Scientist: What surface does this nanobody cover on its target, a Serratia biofilm regulator of the YmgB/AriR family?

Colleague: A mostly helical face, where leucines and aromatic rings lie among charged side chains. Every structure and binding outcome here is computed, not measured.

Scientist: The target sequence, possibly a single domain, is: MNKRENIAIEISNYFSDTGITLKNEFELLGLIVAEMSQQDSPLSKKAIILKIYKRLEAEKKEELLFQYRKLLAFFL

The starting nanobody is: QVQLVESGGGLVQAGGSLRLSCTASGYTFSIHAMAWYRQAPGKERELVAAIESNGRTSYADSVKGRFTISRDNTKNTVSLQMDSLKPEDTAVYYCNADKVDYAAGRLLEFWGQGTQVTVSS

Predicted structure:
Amino acid sequence: MNKRENIAIEISNYFSDTGITLKNEFELLGLIVAEMSQQDSPLSKKAIILKIYKRLEAEKKEELLFQYRKLLAFFL
Amino acid sequence: QVQLVESGGGLVQAGGSLRLSCTASGYTFSIHAMAWYRQAPGKERELVAAIESNGRTSYADSVKGRFTISRDNTKNTVSLQMDSLKPEDTAVYYCNADKVDYAAGRLLEFWGQGTQVTVSS
């Protein structure tokens, strides 16, 4: 029922607990979530992972490729 | 089922080199992305390097210029060449493989059991 709430809590806890500024990763996650909302896509951990992977497969800049991989690792 | 087996870990002095290998049993890597992660005592697991199915690579800033990830699809092997090792590189290193099945909406992922790397000062 509350998978979106659970994912939001997990993301918030990760950023709070690590004390790490993940600006690029957080910005990328924000773009993905906004895209999913505009498409009426379900906001679940599995759906977010699939979107990350799709962007990763199309990404040509190696700096962004690592950031997508780092974001993916957060959810693994 | 895919099984990943890491090897090549050990004890080395700072400034030395090690080469980690990861081999899949009974499966081909050609359609998978491969990565190395590491976890030091008391720290969270972190991504070290990744190599995509099409050969593109990426690295953590802390290892750029010192570590090189490579794959040999004919041997189902991914390797991590680690040069200029530092005590901060001490960790358990894990091999990871993944691919997504978009038709089924599934991420298929596999992990090795890890290999210890210890860098003494």
């Amino acid at each position: 029922m509350n998978k979106r709430e659970n994912i939001a809590i997990e993301i918030s806890n990760y950023f709070s607990d690590t004390g790490i500024t993940l600006k690029n990763e957080f910005e990328l996650l924000g773009l993905i979530v906004a895209e999913m909302s505009q498409q009426d896509s379900p906001l679940s951990k599995k759906a977010i992972i699939l979107k990350i992977y799709k962007r990763l497969e199309a990404e040509k800049k190696e700096e962004l490729l690592f950031q997508y991989r780092k974001l993916l690792a957060f959810f693994l | 089922q895919v099984q990943l087996v890491e090897s090549g870990g050990g004890l080395v002095q700072a400034g030395g080199s090690l080469r980690l290998s990861c081999t899949a049993s009974g499966y081909t890597f050609s359609i998978h992305a491969m990565a190395w992660y590491r976890q030091a005592p008391g720290k969270e697991r972190e991504l070290v390097a990744a190599i995509e199915s099409n050969g593109r690579t990426s690295y953590a800033d802390s290892v750029k210029g010192r570590f090189t990830i490579s794959r040999d699809n004919t041997k189902n092997t991914v390797s991590l060449q680690m040069d200029s090792l530092k005590p901060e590189d001490t960790a358990v290193y894990y091999c990871n493989a993944d691919k997504v099945d978009y038709a089924a909406g599934r991420l298929l992922e596999f992990w090795g059991q890890g290999t210890q790397v210890t860098v003494s000062s």

Numbering runs sequentially along each chain, without an antibody scheme. Each round mutates the parent, the best design so far. With threonine in place of the binder's Tyr59 and glutamate in place of Val100, is affinity gained or lost?

Colleague: Much is lost, by prediction, and no reliable pose emerges. Tyr59 only grazes the target's Phe66, but Val100, in CDR3, rests against its Tyr53. A charge may be unwelcome beside that ring, though either mutation could be responsible.

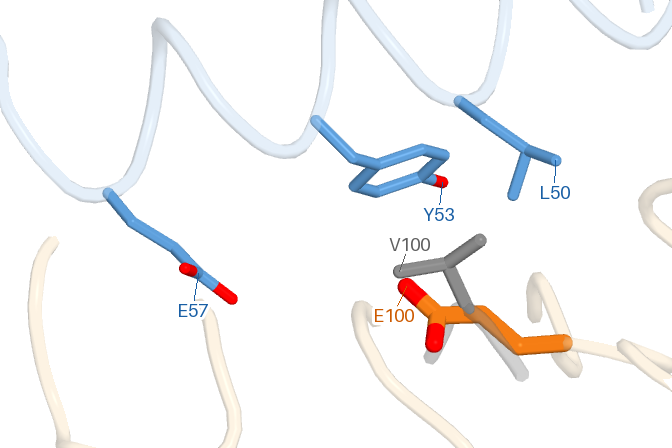
Glutamate in place of Val100 near the target's Leu50, Tyr53 and Glu57, with the old side chain gray, the new one orange and the target blue. Dashes in these pictures mark polar contacts in a single prediction; only those that persist from model to model count as bonds in the text.

Scientist: Do isoleucine in place of Arg56 and aspartate in place of Gly105 weaken or strengthen the grip?

Colleague: Neither: the predicted grip is essentially unchanged, so the parent stays. Ile56 gives up arginine's hydrogen bond to the backbone of the target's Glu59 but lies against its Lys60, Glu62 and Leu65. Asp105 keeps the backbone bond to the target's Lys46 and adds contact with Leu50. Gains and losses may cancel.

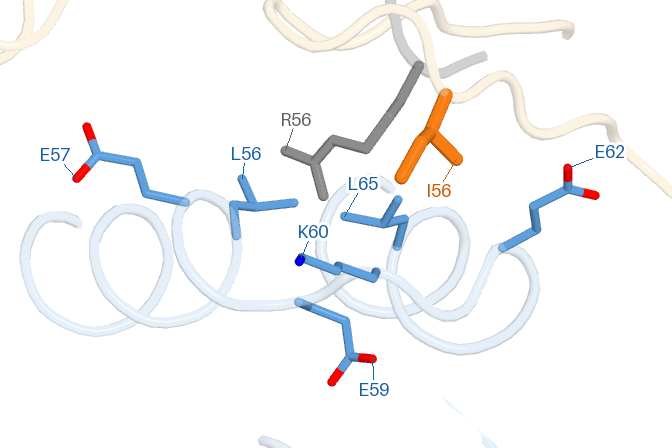
Isoleucine in place of Arg56, with the target's Glu59, Lys60, Glu62 and Leu65.

Scientist: With serine in place of Ala33 and valine in place of Arg106, is binding tightened or loosened?

Colleague: Loosened, the prediction suggests. Ser33, in CDR1, gains a hydrogen bond to the target's Arg69, which alanine only brushes. Val106 loses arginine's faint contact with the target's Lys46 and Leu50, and the binder's Glu52 leaves the target's Leu65. An added hydrogen bond need not mean a better interface.

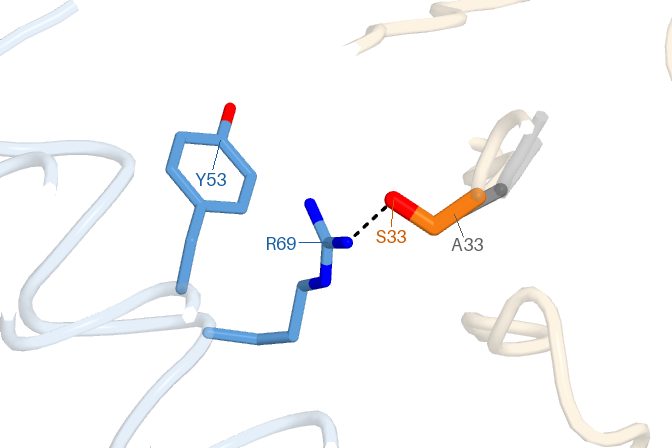
Serine in place of Ala33, beside the target's Tyr53 and Arg69.

Scientist: Would leucine in place of Ala50 and threonine in place of Ser58 strengthen the hold?

Colleague: No, the modelled hold is far weaker, with no dependable pose. In the parent's CDR2, Ala50 sits against the target's Arg69, and Ser58 against its Leu65 and Phe66. Both replacements are bulkier, so crowding is plausible.

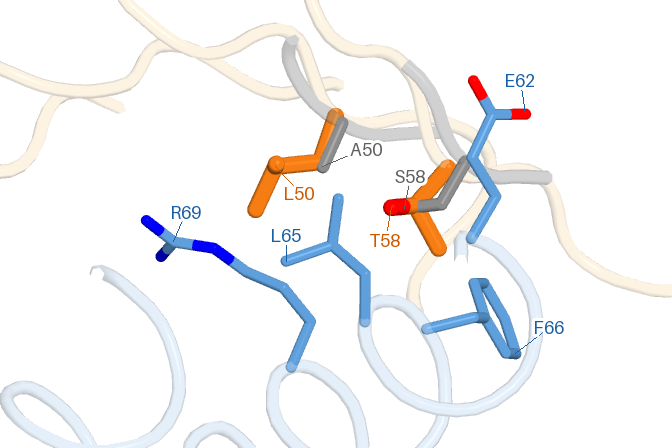
Leucine in place of Ala50 and threonine in place of Ser58, overlaid on the parent's pose near the target's Leu65, Phe66 and Arg69.

Scientist: Does affinity rise or fall with arginine in place of Thr57 and serine in place of Val100?

Colleague: Predicted affinity falls steeply, and the pose is uncertain. Thr57 only skims the target's Glu62 and Leu65. Both polar replacements for Val100 accompany large losses, suggesting that the target's Tyr53 favors a hydrophobic neighbor, though neither comes alone.

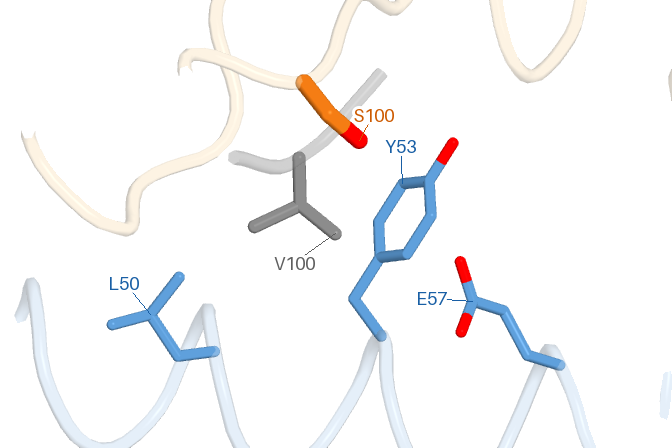
Serine in place of Val100, overlaid on the parent's pose near the target's Leu50, Tyr53 and Glu57.

Scientist: What do glutamate in place of Gly105 and valine in place of Leu107 do to the grip?

Colleague: They strengthen it in the model, and this becomes the parent. Glu105 trades a backbone bond to the target's Lys46 for packing against Leu50. Val107 keeps leucine's contact with the target's Tyr53 but not Leu76. The binder's Tyr102 now also meets that Tyr53, and its Tyr59 backbone bonds to the target's Glu62. CDR3 may be seated better, though the credit cannot be divided.

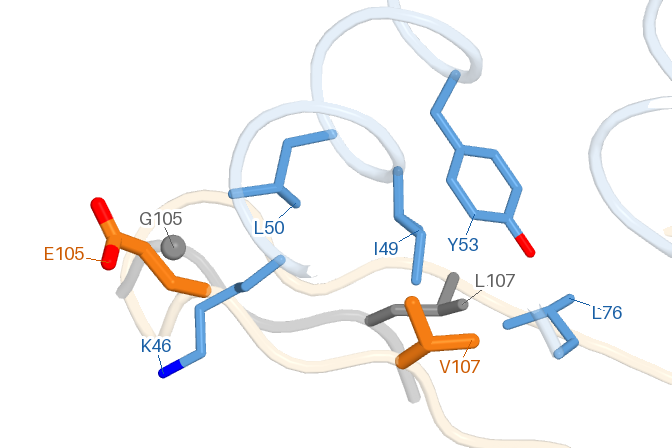
Glutamate in place of Gly105 and valine in place of Leu107, with the target's Lys46, Leu50, Tyr53 and Leu76.

Scientist: With lysine in place of Glu52 and arginine in place of Tyr102, is binding tighter or looser?

Colleague: Far looser, by prediction, with no convincing pose. Glu52 forms a salt bridge with the target's Arg69, which lysine would probably repel. Tyr102 lies across the target's Tyr53, Lys54 and Glu57 and hydrogen-bonds to Glu57, a fit arginine may not reproduce.

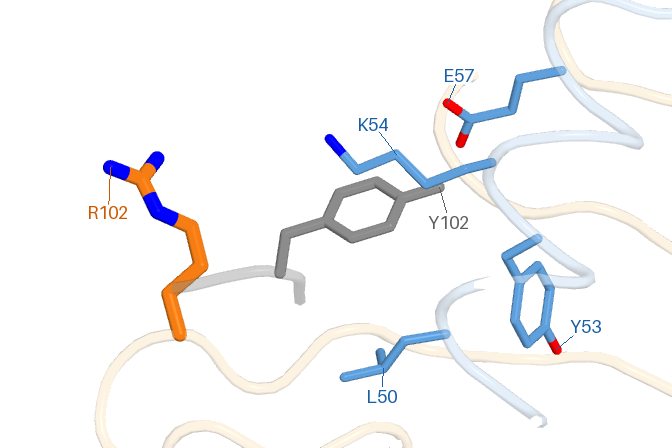
Arginine in place of Tyr102, overlaid on the parent's pose near the target's Tyr53, Lys54 and Glu57.

Scientist: Would phenylalanine in place of Tyr59 and isoleucine in place of Asp98 strengthen binding?

Colleague: No, computed binding weakens greatly. Ile98 touches the target's Tyr53 and Leu72, but loses aspartate's hydrogen bond to Tyr53 and salt bridge to Arg69. Phe59 loses the backbone bond to the target's Glu62. Hydrophobic contact seems a poor substitute for that charge pair.

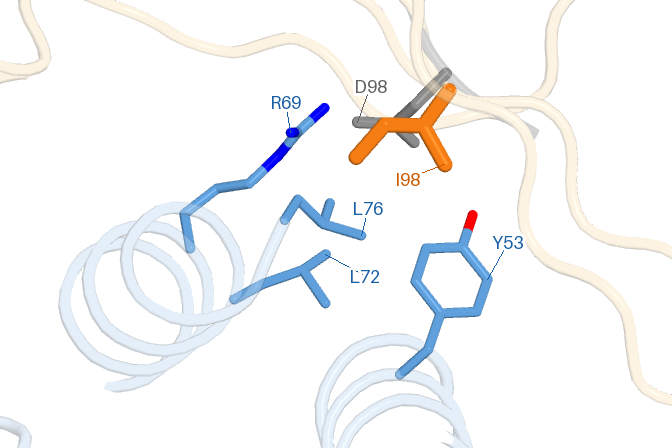
Isoleucine in place of Asp98, among the target's Tyr53, Arg69 and Leu72.

Scientist: Is affinity gained or lost with tyrosine in place of Ala50 and lysine in place of Arg56?

Colleague: A large loss is predicted, with no trustworthy pose. The parent's Arg56 bonds to the backbone of the target's Leu56 and Glu59, which lysine may not match. Yet position 56 accepts isoleucine in round two, so I suspect the large ring crowding the target's Arg69.

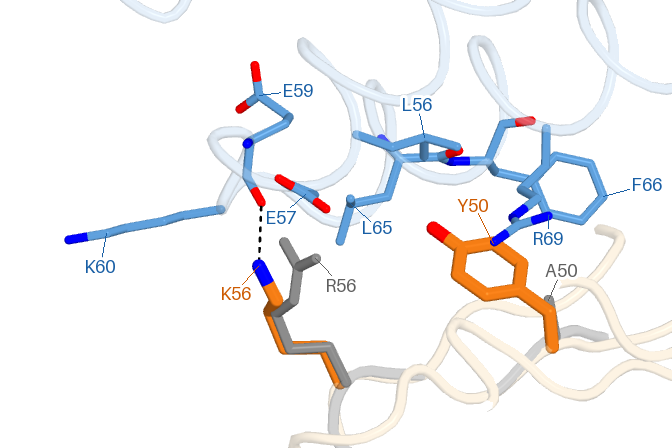
Tyrosine in place of Ala50 and lysine in place of Arg56, with the target's Leu56, Glu59 and Arg69.

Scientist: Do tyrosine in place of His32 and glutamine in place of Tyr59 weaken or strengthen the grip?

Colleague: They strengthen the predicted grip, and both carry forward as the new parent. Neither residue at CDR1 position 32 makes lasting contact with the target. Gln59 loses the backbone bond to the target's Glu62 and only grazes it and Phe66. The contacts do not explain this gain.

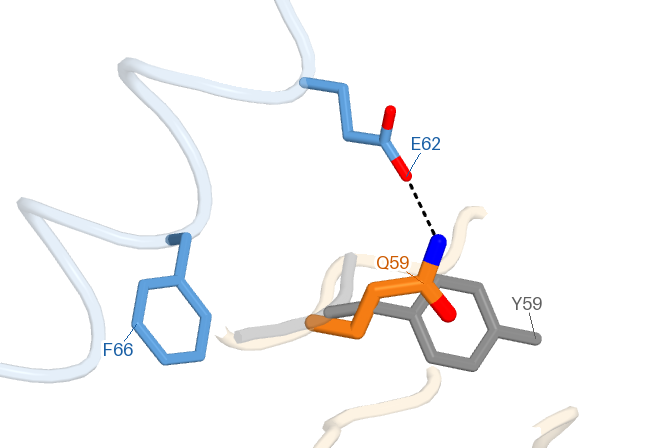
Glutamine in place of Tyr59, near the target's Glu62 and Phe66.

Scientist: With glutamate in place of Ala50 and glycine in place of Arg56, does binding tighten or loosen?

Colleague: It loosens sharply in the model, leaving no clear pose. Glutamate might pair with the target's Arg69, but like leucine and tyrosine it may be too large for alanine's spot. Glycine also removes the side chain that reaches the target's Leu56, Glu59 and Leu65.

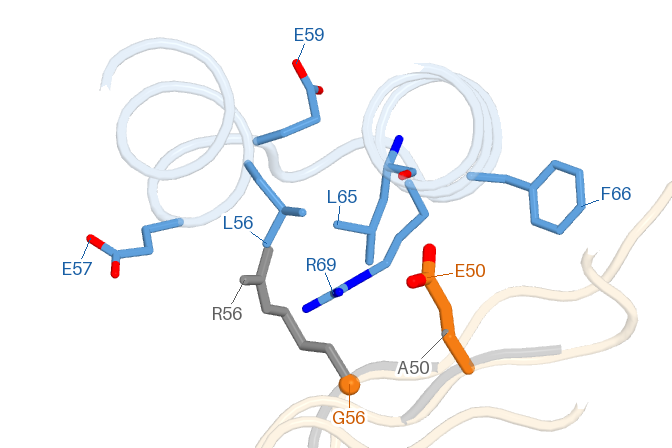
Glutamate in place of Ala50 and glycine in place of Arg56, overlaid on the parent's pose near the target's Leu56, Glu59 and Arg69.

Scientist: Would tyrosine in place of Gln59 and leucine in place of Glu105 strengthen the hold?

Colleague: No, the predicted hold is much weaker and the pose unresolved. Earlier parents carry Tyr59, so suspicion falls on Leu105, although leucine might seem suited to the target's Leu50. Perhaps this spot near the target's Lys46 tolerates glycine or an acid better than a branched hydrophobe.

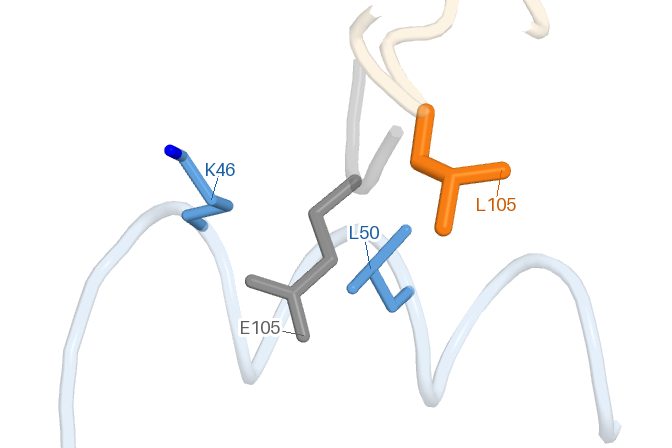
Leucine in place of Glu105, overlaid on the parent's pose beside the target's Lys46 and Leu50.

Scientist: Does affinity rise or fall with glutamate in place of Val107 and tyrosine in place of Glu109?

Colleague: It falls, by prediction. In this parent Val107 touches the target's Tyr53 and Leu76; glutamate keeps both and adds Ile49. Tyr109, like Glu109, meets the target's Leu76. Contact survives, so the cost may lie in putting a charge among hydrophobic side chains.

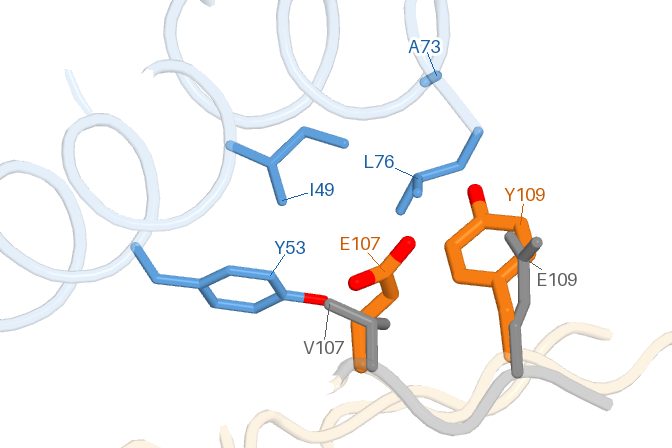
Glutamate in place of Val107 and tyrosine in place of Glu109, with the target's Ile49, Tyr53 and Leu76.

Scientist: How does the grip respond to isoleucine in place of Arg56 and tyrosine in place of Ser58?

Colleague: The modelled grip weakens greatly, with no credible pose. Ile56 is tolerated in round two, albeit in another background. That points toward Tyr58, which probably cannot fit where serine meets the target's Leu65 and Phe66.

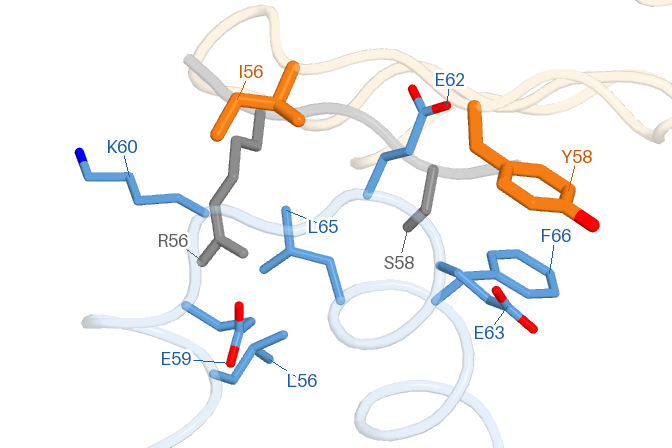
Isoleucine in place of Arg56 and tyrosine in place of Ser58, with the target's Glu59, Leu65 and Phe66.

Scientist: With tyrosine in place of Ala33 and glutamate in place of Gln59, is binding tightened or loosened?

Colleague: Greatly loosened, going by the prediction. Glu59 merely brushes the target's Phe66. Tyr33 reaches the target's Tyr53 and hydrogen-bonds to its Glu57, but the binder's Asp98 loses its bridge to Arg69, and Val107 leaves the target's Tyr53 and Leu76. The new ring may displace CDR3.

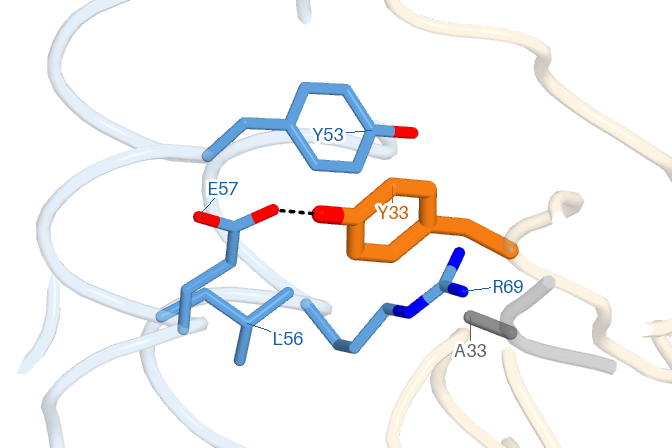
Tyrosine in place of Ala33, with the target's Tyr53, Glu57 and Arg69.

Scientist: Would aspartate in place of Glu52 and threonine in place of Asp98 strengthen binding?

Colleague: No, predicted binding is far weaker. Both salt bridges to the target's Arg69 disappear. Asp52 keeps the charge but hardly reaches that arginine, while Thr98 offers it only a hydrogen bond and loses the one to the target's Tyr53. Reach and charge both seem to matter.

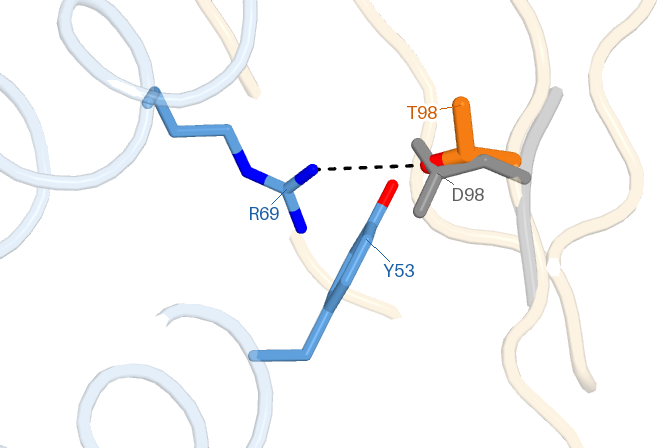
Threonine in place of Asp98, beside the target's Tyr53 and Arg69.

Scientist: Is affinity gained or lost with asparagine in place of Thr57 and alanine in place of Tyr102?

Colleague: The model predicts a large loss. Asn57 skims the target's Glu62 and Leu65 just as threonine does. Ala102, however, loses tyrosine's packing on the target's Leu50, Tyr53, Lys54 and Glu57, along with hydrogen bonds to Glu57 and the Lys54 backbone, making it the likelier cause.

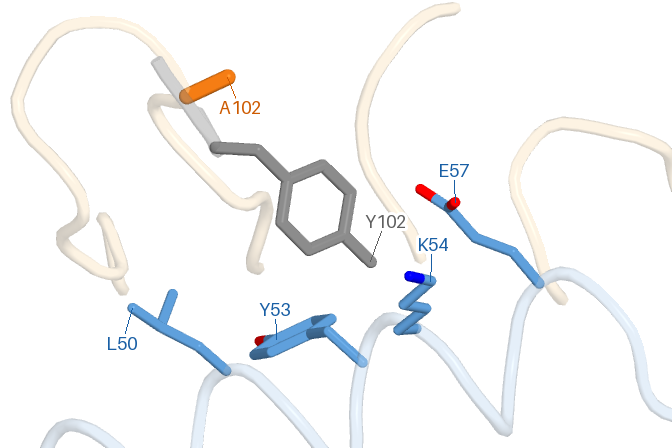
Alanine in place of Tyr102, with the target's Leu50, Tyr53, Lys54 and Glu57.

Scientist: Which design is best overall?

Colleague: The one from round ten, carrying Tyr32, Gln59, Glu105 and Val107. It is predicted to bind far better than the start, with moderate confidence in its interface.

Its sequence is: QVQLVESGGGLVQAGGSLRLSCTASGYTFSIYAMAWYRQAPGKERELVAAIESNGRTSQADSVKGRFTISRDNTKNTVSLQMDSLKPEDTAVYYCNADKVDYAAERVLEFWGQGTQVTVSS

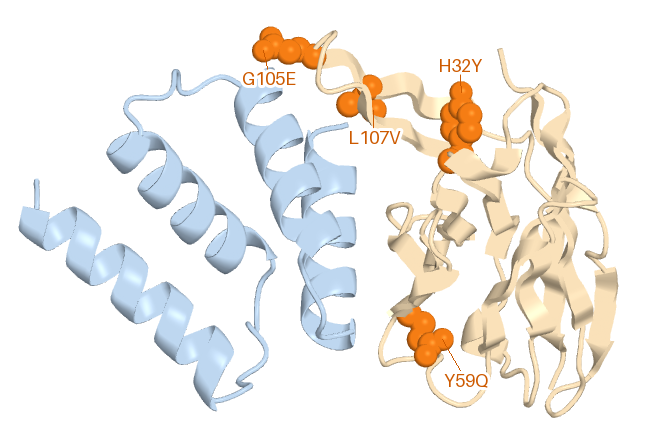
The final complex, with the target pale blue, the binder pale orange and side chains that differ from the start as orange spheres.

Scientist: What does this target want from a binder?

Colleague: Mutations come in pairs, so single-position preferences are inferences. The predictions favor two acids, the binder's Glu52 and Asp98, around the target's Arg69. They favor hydrophobic side chains at binder positions 100 and 107 against the target's Tyr53, tyrosine at 102 spanning its Leu50 to Glu57, and glutamate at 105 beside its Leu50. Framework residues Tyr37, Leu47 and Ala60, never varied, cover the target's Phe66 to Ala73.

They disfavor bulk at binder positions 33, 50 and 58, charge at 100 or 107, and shortening or neutralizing the acids that hold the target's Arg69, even when new contacts appear in exchange.